The target is a bacterial CheW-like domain-containing protein, with the sequence: MERMTQVAATATGPEAAVTDPQAMEHQAMERVAARRRDGQAGLPFCCLYHGGRRLAVGVAELRAILTPGPVTPLPDAPPHLLGVIHWRGEVLPLLDGDQLLGPGAGAERFLVFENGGVPVAVRLRGGAALTHVAEEEVVAPEGMQVSAHTRAVFLHQGERVEVLEVAELLDAYRV

The starting design is a 66-residue minibinder: MKKFGSKSERYKYFLKFYEKFKELMNIAELAKLLKFYEELMKMSDEEAEKKMENPPKFMREIMKKR

Backbone model:
Amino acid sequence: MERMTQVAATATGPEAAVTDPQAMEHQAMERVAARRRDGQAGLPFCCLYHGGRRLAVGVAELRAILTPGPVTPLPDAPPHLLGVIHWRGEVLPLLDGDQLLGPGAGAERFLVFENGGVPVAVRLRGGAALTHVAEEEVVAPEGMQVSAHTRAVFLHQGERVEVLEVAELLDAYRV
Amino acid sequence: MKKFGSKSERYKYFLKFYEKFKELMNIAELAKLLKFYEELMKMSDEEAEKKMENPPKFMREIMKKR
């Protein structure tokens, strides 16, 4: 007789109150408050919205963000290698962010990444904006479900942003 | 008639290497090859000829994969 009540009376299991994602978000905000007593600006990120996902790259990894220009194809290149571009007297490979990260939409940008003195460009879609994030707010993705090539996660305006591991992304692809 | 090391010969050198070894290169290696080619195009014919005769280490490592 009491079995139906016991199932309904599992009050310790309401899905709304405390979940790992909400608890992690709250703890991240508390860490920011504890660390901000030094009053310094955080780490700079370039945030973008590619393929319905909020992504970020560290500004230290970027040389430039370019409007699209002429692309010279290479013979028999794979789909992820669009060709080469010219930038400030340099010739760079251009990769297709749609192949690397999934289909995107919106305005194109060419993001030029540092790569040990040999820059590589990636075509990405959906605006780009600079933001600064407190160092303690940037957490490892351990135990979280994140996209491939994600090295860290932070919250921006209440939404989760995945920080790309650019070196791993660039090393994963062949000519 | 053609000078070894001319800009035309530097382009032929790049293209021959690319076509022969492209399937053995990752993107970082391609970027290094493009940078090397850019450097060649800034050299005198004499300097470029010497560089093409003695390719940098990363190119020799790619050649060993074949």
């Amino acid at each position: 007789m009491e079995r139906m009540t016991q199932v309904a009376a599992t009050a310790t299991g309401p899905e709304a109150a405390v979940t790992d994602p909400q608890a992690m978000e709250h703890q991240a905000m508390e860490r920011v408050a504890a660390r901000r007593r030094d009053g310094q600006a955080g780490l700079p990120f370039c945030c973008l919205y590619h393929g319905g996902r909020r992504l970020a790259v560290g500004v230290a990894e970027l040389r430039a963000i370019l409007t699209p220009g002429p692309v010279t194809p290479l013979p028999d290149a794979p789909p992820h290698l669009l060709g080469v571009i010219h930038w400030r007297g340099e010739v760079l490979p251009l990769l297709d962010g749609d192949q690397l990260l999934g289909p995107g939409a919106g305005a194109e940008r060419f993001l030029v990444f540092e790569n040990g003195g040999v820059p590589v460009a990636v075509r990405l879609r959906g605006g780009a904006a600079l933001t600064h994030v407190a160092e303690e707010e940037v957490v490892a993705p351990e135990g979280m479900q994140v996209s491939a090539h994600t090295r860290a996660v932070f919250l921006h305006q209440g939404e989760r942003v995945e920080v790309l591991e650019v070196a791993e992304l660039l090393d994963a692809y062949r000519v | 008639m053609k000078k070894f090391g001319s800009k035309s010969e530097r382009y032929k050198y790049f293209l021959k290497f690319y076509e022969k070894f492209k399937e053995l290169m990752n993107i970082a290696e391609l970027a290094k090859l493009l940078k090397f080619y850019e450097e060649l195009m800034k050299m005198s014919d004499e300097e470029a000829e010497k560089k093409m005769e003695n390719p940098p280490k990363f190119m020799r490592e790619i050649m060993k994969k074949r």

The site is largely hydrophobic, with target strands carrying Val84, Val91, Pro93, Val118 and Val120, a loop bearing Leu74, Pro75 and Asp76, and a tail ending in Arg174 and Val175. The binder meets it with its first two helices and their connecting loop. All structures and binding changes here are computed, not measured. Each trial alters the template, the best design so far.

## Trial 1: positions 18, 22, 31 and 34

The binder's swaps are Tyr18 to Lys, Lys22 to Ile, Ala31 to Val and Leu34 to Ala. Tyr18, in the first helix, touches target Leu74 and hydrogen-bonds to the Pro75 backbone; loop residue Lys22 touches Val175. In the second helix, Ala31 meets Pro93 and Val118, and Leu34 meets Val84 and Pro93.

The variant is a far poorer predicted binder, with no reliable pose. Shrinking Leu34 may leave a hydrophobic gap, though no swap is isolated.

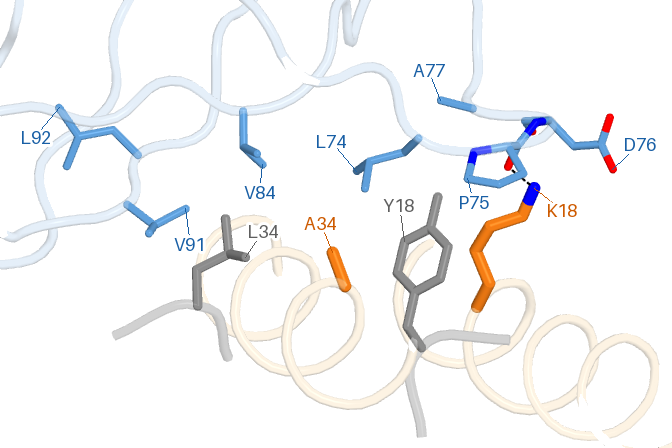
Tyr18 to Lys and Leu34 to Ala near target Pro75 and Val84, with old side chains gray, new ones orange and target residues blue. Here and below, any dashes link polar atoms that lie close in one sampled model; the text counts only contacts that most of the models share.

## Trial 2: positions 30 and 38

Two second-helix residues change, Leu30 to Met and Glu38 to Ile. Leu30 rests against target Leu74, Leu81 and Val175, while Glu38 hydrogen-bonds to the Glu90 backbone.

The pair is predicted to weaken binding greatly, leaving the pose uncertain. Flexible methionine may fit less snugly, and isoleucine's side chain cannot hydrogen-bond.

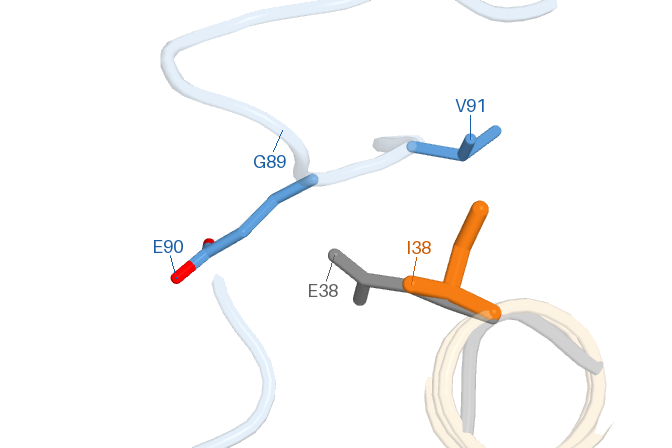
Glu38 to Ile near target Glu90 and Val91, overlaid on the template's pose.

## Trial 3: positions 26 and 35

The swaps are Asn26 to Thr, in the loop, and Lys35 to Asn, in the second helix. Asn26 only grazes the target's tail, and Lys35 lies against Val118.

This design ranks higher and becomes the template. Thr26 packs against Arg174, and Asn35 hydrogen-bonds to the Val91 backbone, as suits a short amide beside a strand. Either could help. Binder Lys22 also gains a bond to the Asp76 backbone, while Glu38 leaves Glu90.

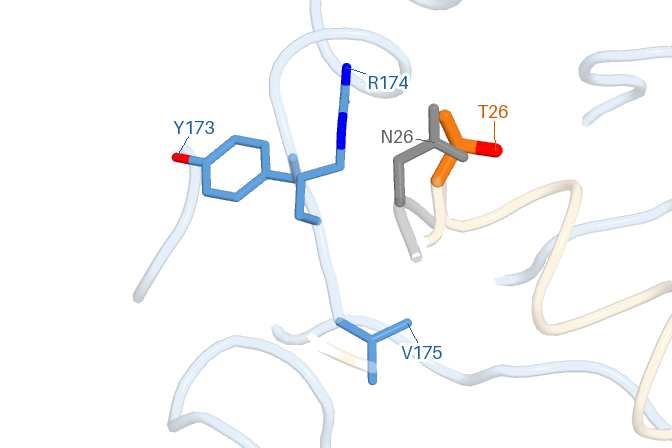
Asn26 to Thr beside target Tyr173, Arg174 and Val175.

## Trial 4: positions 22, 26, 31 and 34

This trial combines Lys22 to Arg, Thr26 to Arg, Ala31 to Lys and Leu34 to Phe. The loop pair touches target Asp76, Arg174 and Val175; the helix pair covers Val84, Val91, Pro93 and Val118.

A much weaker binder is expected, and no convincing pose emerges. Lys31 and Phe34 may crowd the hydrophobic surface, and Arg26 may repel target Arg174.

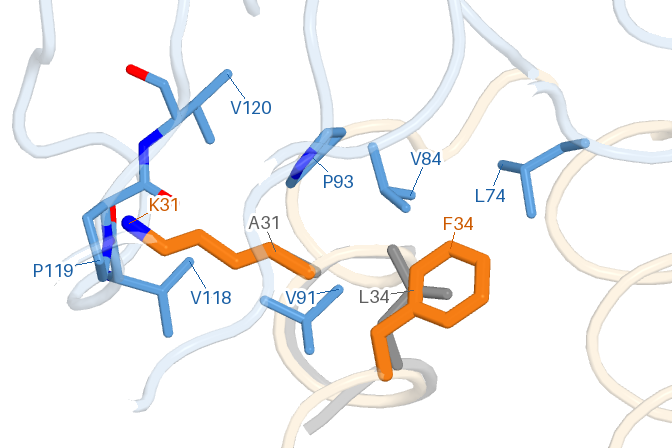
Leu34 to Phe and Ala31 to Lys near target Val84, Pro93 and Val118, overlaid on the template's pose.

## Trial 5: positions 18, 22, 34 and 38

Here the swaps are Tyr18 to Asn, Lys22 to Arg, Leu34 to Met and Glu38 to Arg. Tyr18 and Lys22 bridge the target's Pro75 loop and Val175, while Leu34 and Glu38 both touch Val91.

The design ranks far lower and cannot be placed with confidence. Asparagine may be too short to reach Pro75, though the other swaps could contribute.

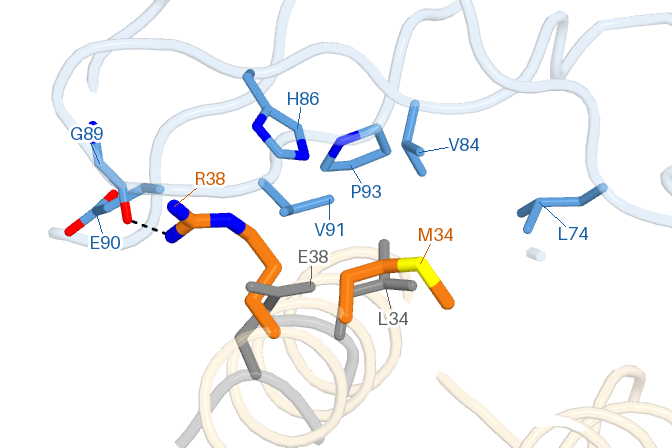
Leu34 to Met and Glu38 to Arg near target Val84, Glu90 and Val91.

## Trial 6: positions 18 and 24

Tyr18 to Val is paired with Leu24 to Gln. The tyrosine bonds to the target's Pro75 backbone and touches Val175; the loop leucine merely brushes Arg174.

These swaps are predicted to weaken binding sharply. Val18 makes no lasting contact, and binder Lys22 loses its bond to Asp76. Since Gln24 stays peripheral, lost reach and hydrogen bonding at position 18 are the likelier cause.

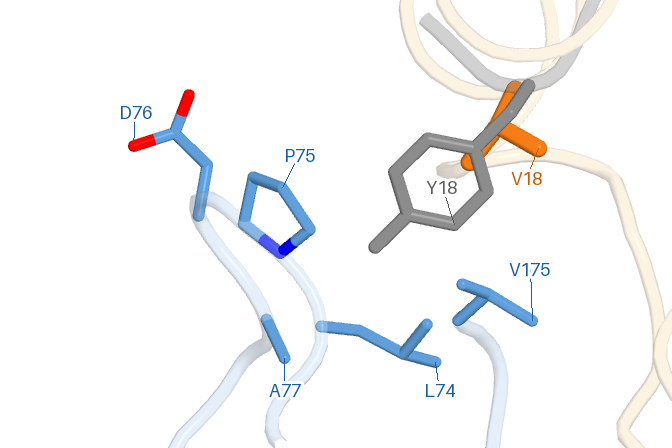
Tyr18 to Val near target Leu74, Pro75 and Asp76.

## Trial 7: positions 19 and 22

The swaps are Glu19 to Leu and Lys22 to Arg. Glu19, in the first helix, has no stable contact, whereas Lys22 bonds to the target's Asp76 backbone and touches Val175.

The result is a better predicted binder and the new template. Leu19 packs against Asp76, and Arg22 bonds to the backbones of both Asp76 and Val175. Arginine's broad donor group and the removal of negative charge near Asp76 may both help. Its earlier appearances probably suffered from the accompanying swaps.

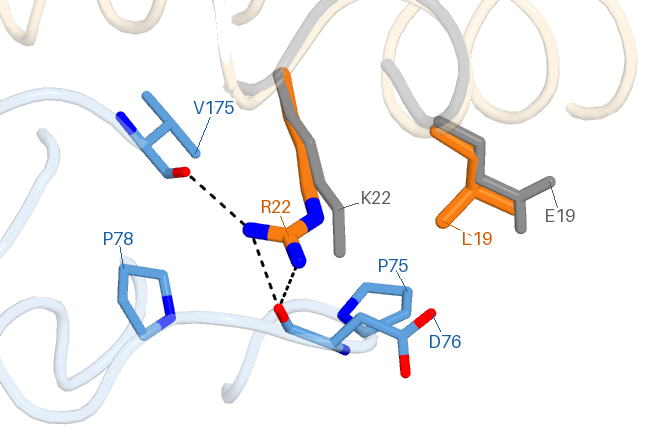
Lys22 to Arg and Glu19 to Leu near target Asp76 and Val175.

## Trial 8: positions 18 and 25

This variant carries Tyr18 to Thr and Met25 to Ala. Tyr18 engages target Leu74, Pro75 and Val175; Met25, in the loop, touches Val175 and pairs with it backbone to backbone.

It is expected to be a far weaker binder, and its pose is unresolved. Both replacements are smaller, plausibly giving up packing around Val175.

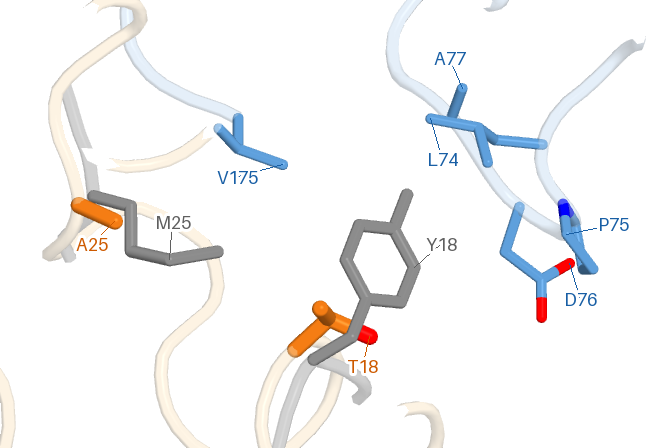
Tyr18 to Thr and Met25 to Ala near target Pro75 and Val175.

## Trial 9: positions 4, 15, 18 and 66

The swaps are Phe4 to Pro, Leu15 to Tyr, Tyr18 to Arg and Arg66 to Leu. Phe4 and Arg66, near the chain ends, make no steady contact. In the first helix, Leu15 skims target Pro75, and Tyr18 bonds to its backbone.

The combination is predicted to strengthen binding and becomes the template. Tyr15 hydrogen-bonds to Asp76, and Arg18 keeps the Pro75 bond and Leu74 packing, suggesting that position 18 needs reach and a suitable donor more than a ring. Binder Ile27 gains contacts with Leu170 and Val175, while Pro4 and Leu66 remain unengaged. No swap can be credited alone.

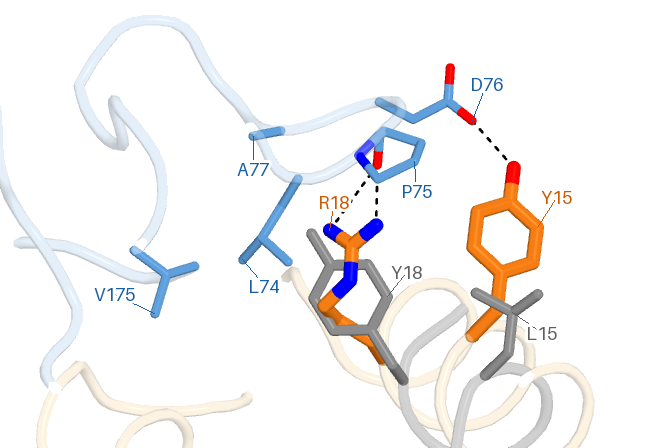
Tyr18 to Arg and Leu15 to Tyr beside target Leu74, Pro75 and Asp76.

## Trial 10: positions 8 and 45

Ser8 to Pro, in the first helix, accompanies Asp45 to Leu, in the third. Neither original residue holds a contact with the target.

The variant ranks lower. The new residues also stay clear, yet binder Arg18 and Leu34 lose touch with Leu74. A subtle change in the fold is possible, but the contacts do not establish why.

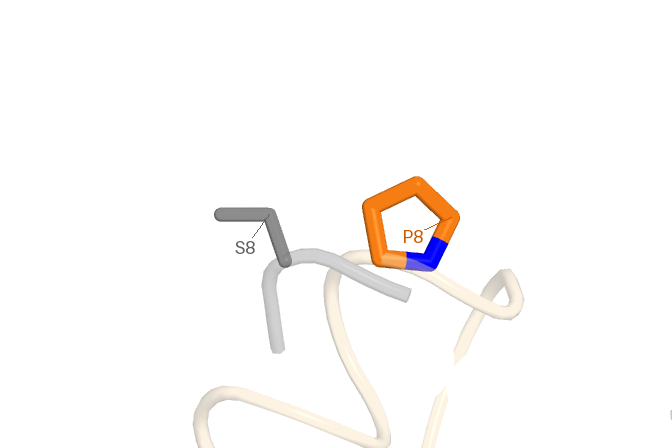
Ser8 to Pro, with no target residue close enough to draw.

## Trial 11: positions 23 and 28

The swaps are Glu23 to Pro, in the loop, and Ala28 to Asn, in the second helix. Glu23 grazes target Arg174, and Ala28 lightly meets Asn115, Gly116 and Val118.

This is a much poorer predicted binder. Asn28 gains hydrogen bonds to Asn115 and packs against Val118, but binder Leu34 loses Leu74. The contacts explain little; proline may strain the loop.

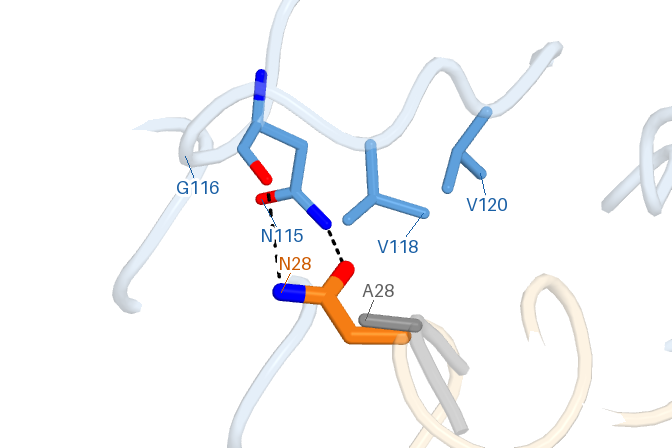
Ala28 to Asn near target Asn115, Gly116 and Val118.

## Trial 12: positions 15, 19, 32 and 38

This trial makes Tyr15 to Trp, Leu19 to Asn, Lys32 to Phe and Glu38 to Gln. Tyr15 bonds to target Asp76, which Leu19 now just brushes. In the second helix, Lys32 touches Val118 and Glu38 touches Val91.

The design ranks far lower, and the binder shifts. Phe32 adds Pro93, and Gln38 moves to Pro73 and Pro75, but Trp15 and Asn19 disengage. Binder Arg18 and Arg22 lose their bonds to the Pro75 loop, which the new contacts apparently cannot replace.

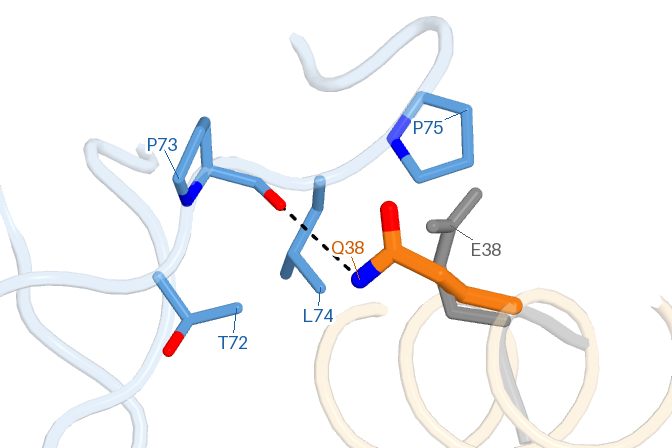
Glu38 to Gln near target Pro73 and Pro75, with the template overlaid on the new pose.

## Trial 13: positions 11 and 35

The swaps are Tyr11 to Trp and Asn35 to Trp. Tyr11, in the first helix, skims target Pro75, while Asn35 bonds to the Val91 backbone.

A large loss of binding is predicted, with no dependable pose. Trp35 removes the amide and may be too bulky beside the strand, though Trp11 could contribute.

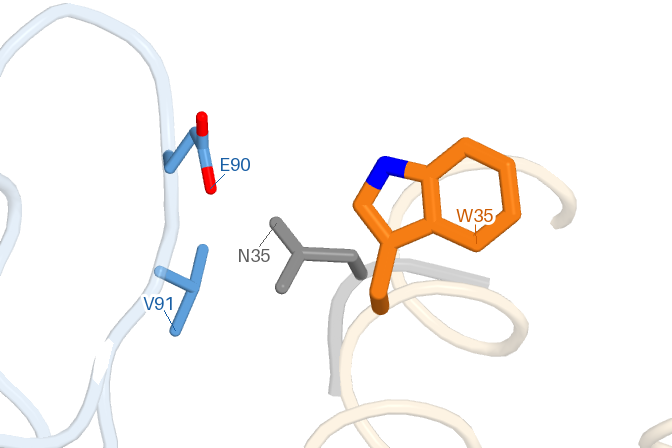
Asn35 to Trp near target Glu90 and Val91, overlaid on the template's pose.

## Trial 14: positions 25 and 32

Met25 to Trp comes with Lys32 to His. Met25 pairs with the backbone of target Val175, and Lys32 rests on Val118.

The variant is expected to be a much weaker binder. Both contacts survive, and Trp25 adds packing against Val175, but binder Tyr15 and Arg18 lose their bonds to Asp76 and Pro75. The larger ring may push the first helix away.

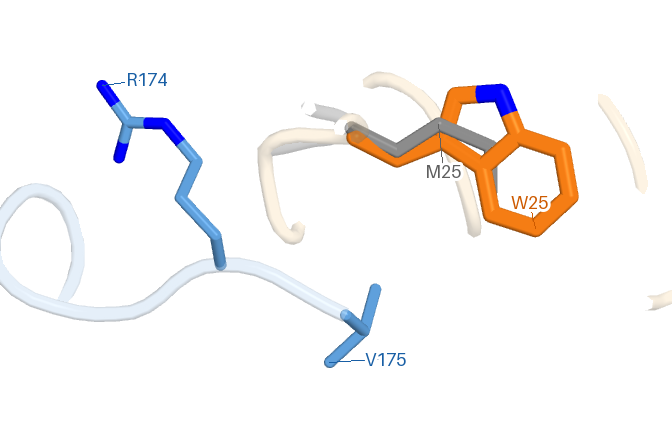
Met25 to Trp beside target Arg174 and Val175.

## Trial 15: positions 25 and 30

The swaps are Met25 to Gln and Leu30 to Lys. Both original residues meet target Val175, and Leu30 also covers Leu81.

The design ranks far lower, without a trustworthy pose. Burying lysine's charge against these hydrophobic residues is probably costly.

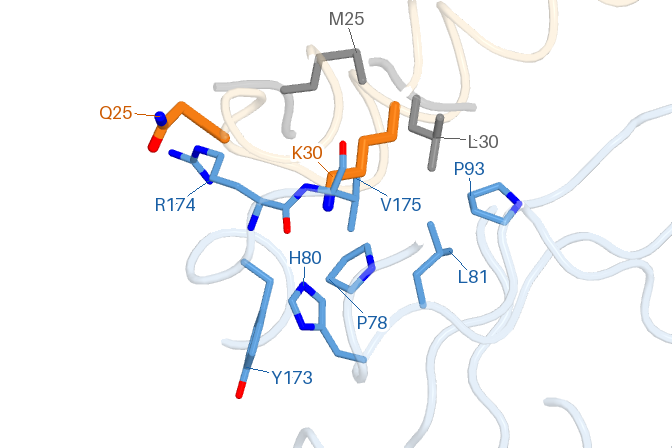
Leu30 to Lys and Met25 to Gln near target Leu81 and Val175, overlaid on the template's pose.

## Trial 16: positions 19 and 30

Leu19 to Phe is combined with Leu30 to Lys. Leu19 brushes target Asp76, and Leu30 lies against Leu81 and Val175.

Binding is predicted to weaken greatly, and the pose is again uncertain. The same outcome with different partner swaps implicates Lys30, without isolating it.

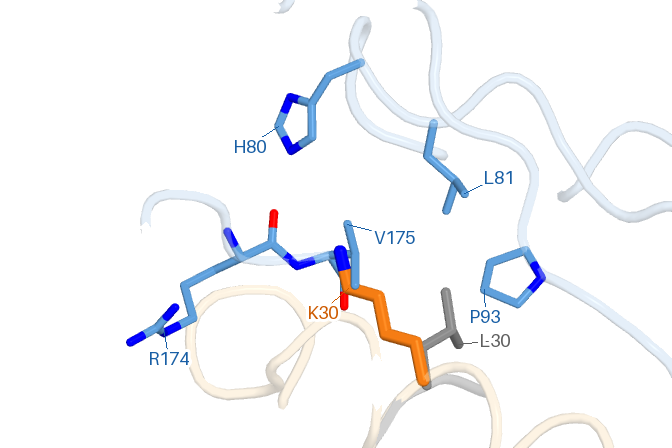
Leu30 to Lys near target Leu81 and Val175, overlaid on the template's pose.

## The resulting design

The best design comes from trial 9 and retains the swaps of trials 3 and 7. It is a far better predicted binder than the start, with a confidently modelled interface: MKKPGSKSERYKYFYKFRLKFRELMTIAELAKLLNFYEELMKMSDEEAEKKMENPPKFMREIMKKL

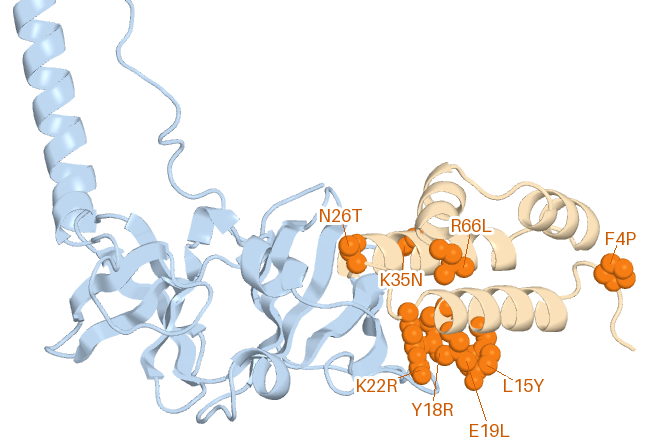
The final complex, with the target pale blue, the binder pale orange and side chains that differ from the start as orange spheres.

The predictions favor a hydrophobic center on the binder's second helix: Ile27 against target Leu95, Val120 and Leu170, Leu30 against Leu81 and Val175, small Ala31 over Pro93, and Leu34 against Val84 and Val91. Around it they favor well-placed hydrogen bonds: Tyr15 to Asp76, long Arg18 and Arg22 to the Pro75 and Asp76 backbones, Asn35 to the Val91 backbone, and the loop backbone at 22 and 25 to Val175.

Although swaps were always tested in groups, the predictions argue against short side chains at 18, positive charge at 30 or 31, replacing Leu34 or Met25, and bulk at 35. They also disfavor gaining contacts elsewhere at the cost of the grip on the target's Leu74 to Asp76 loop.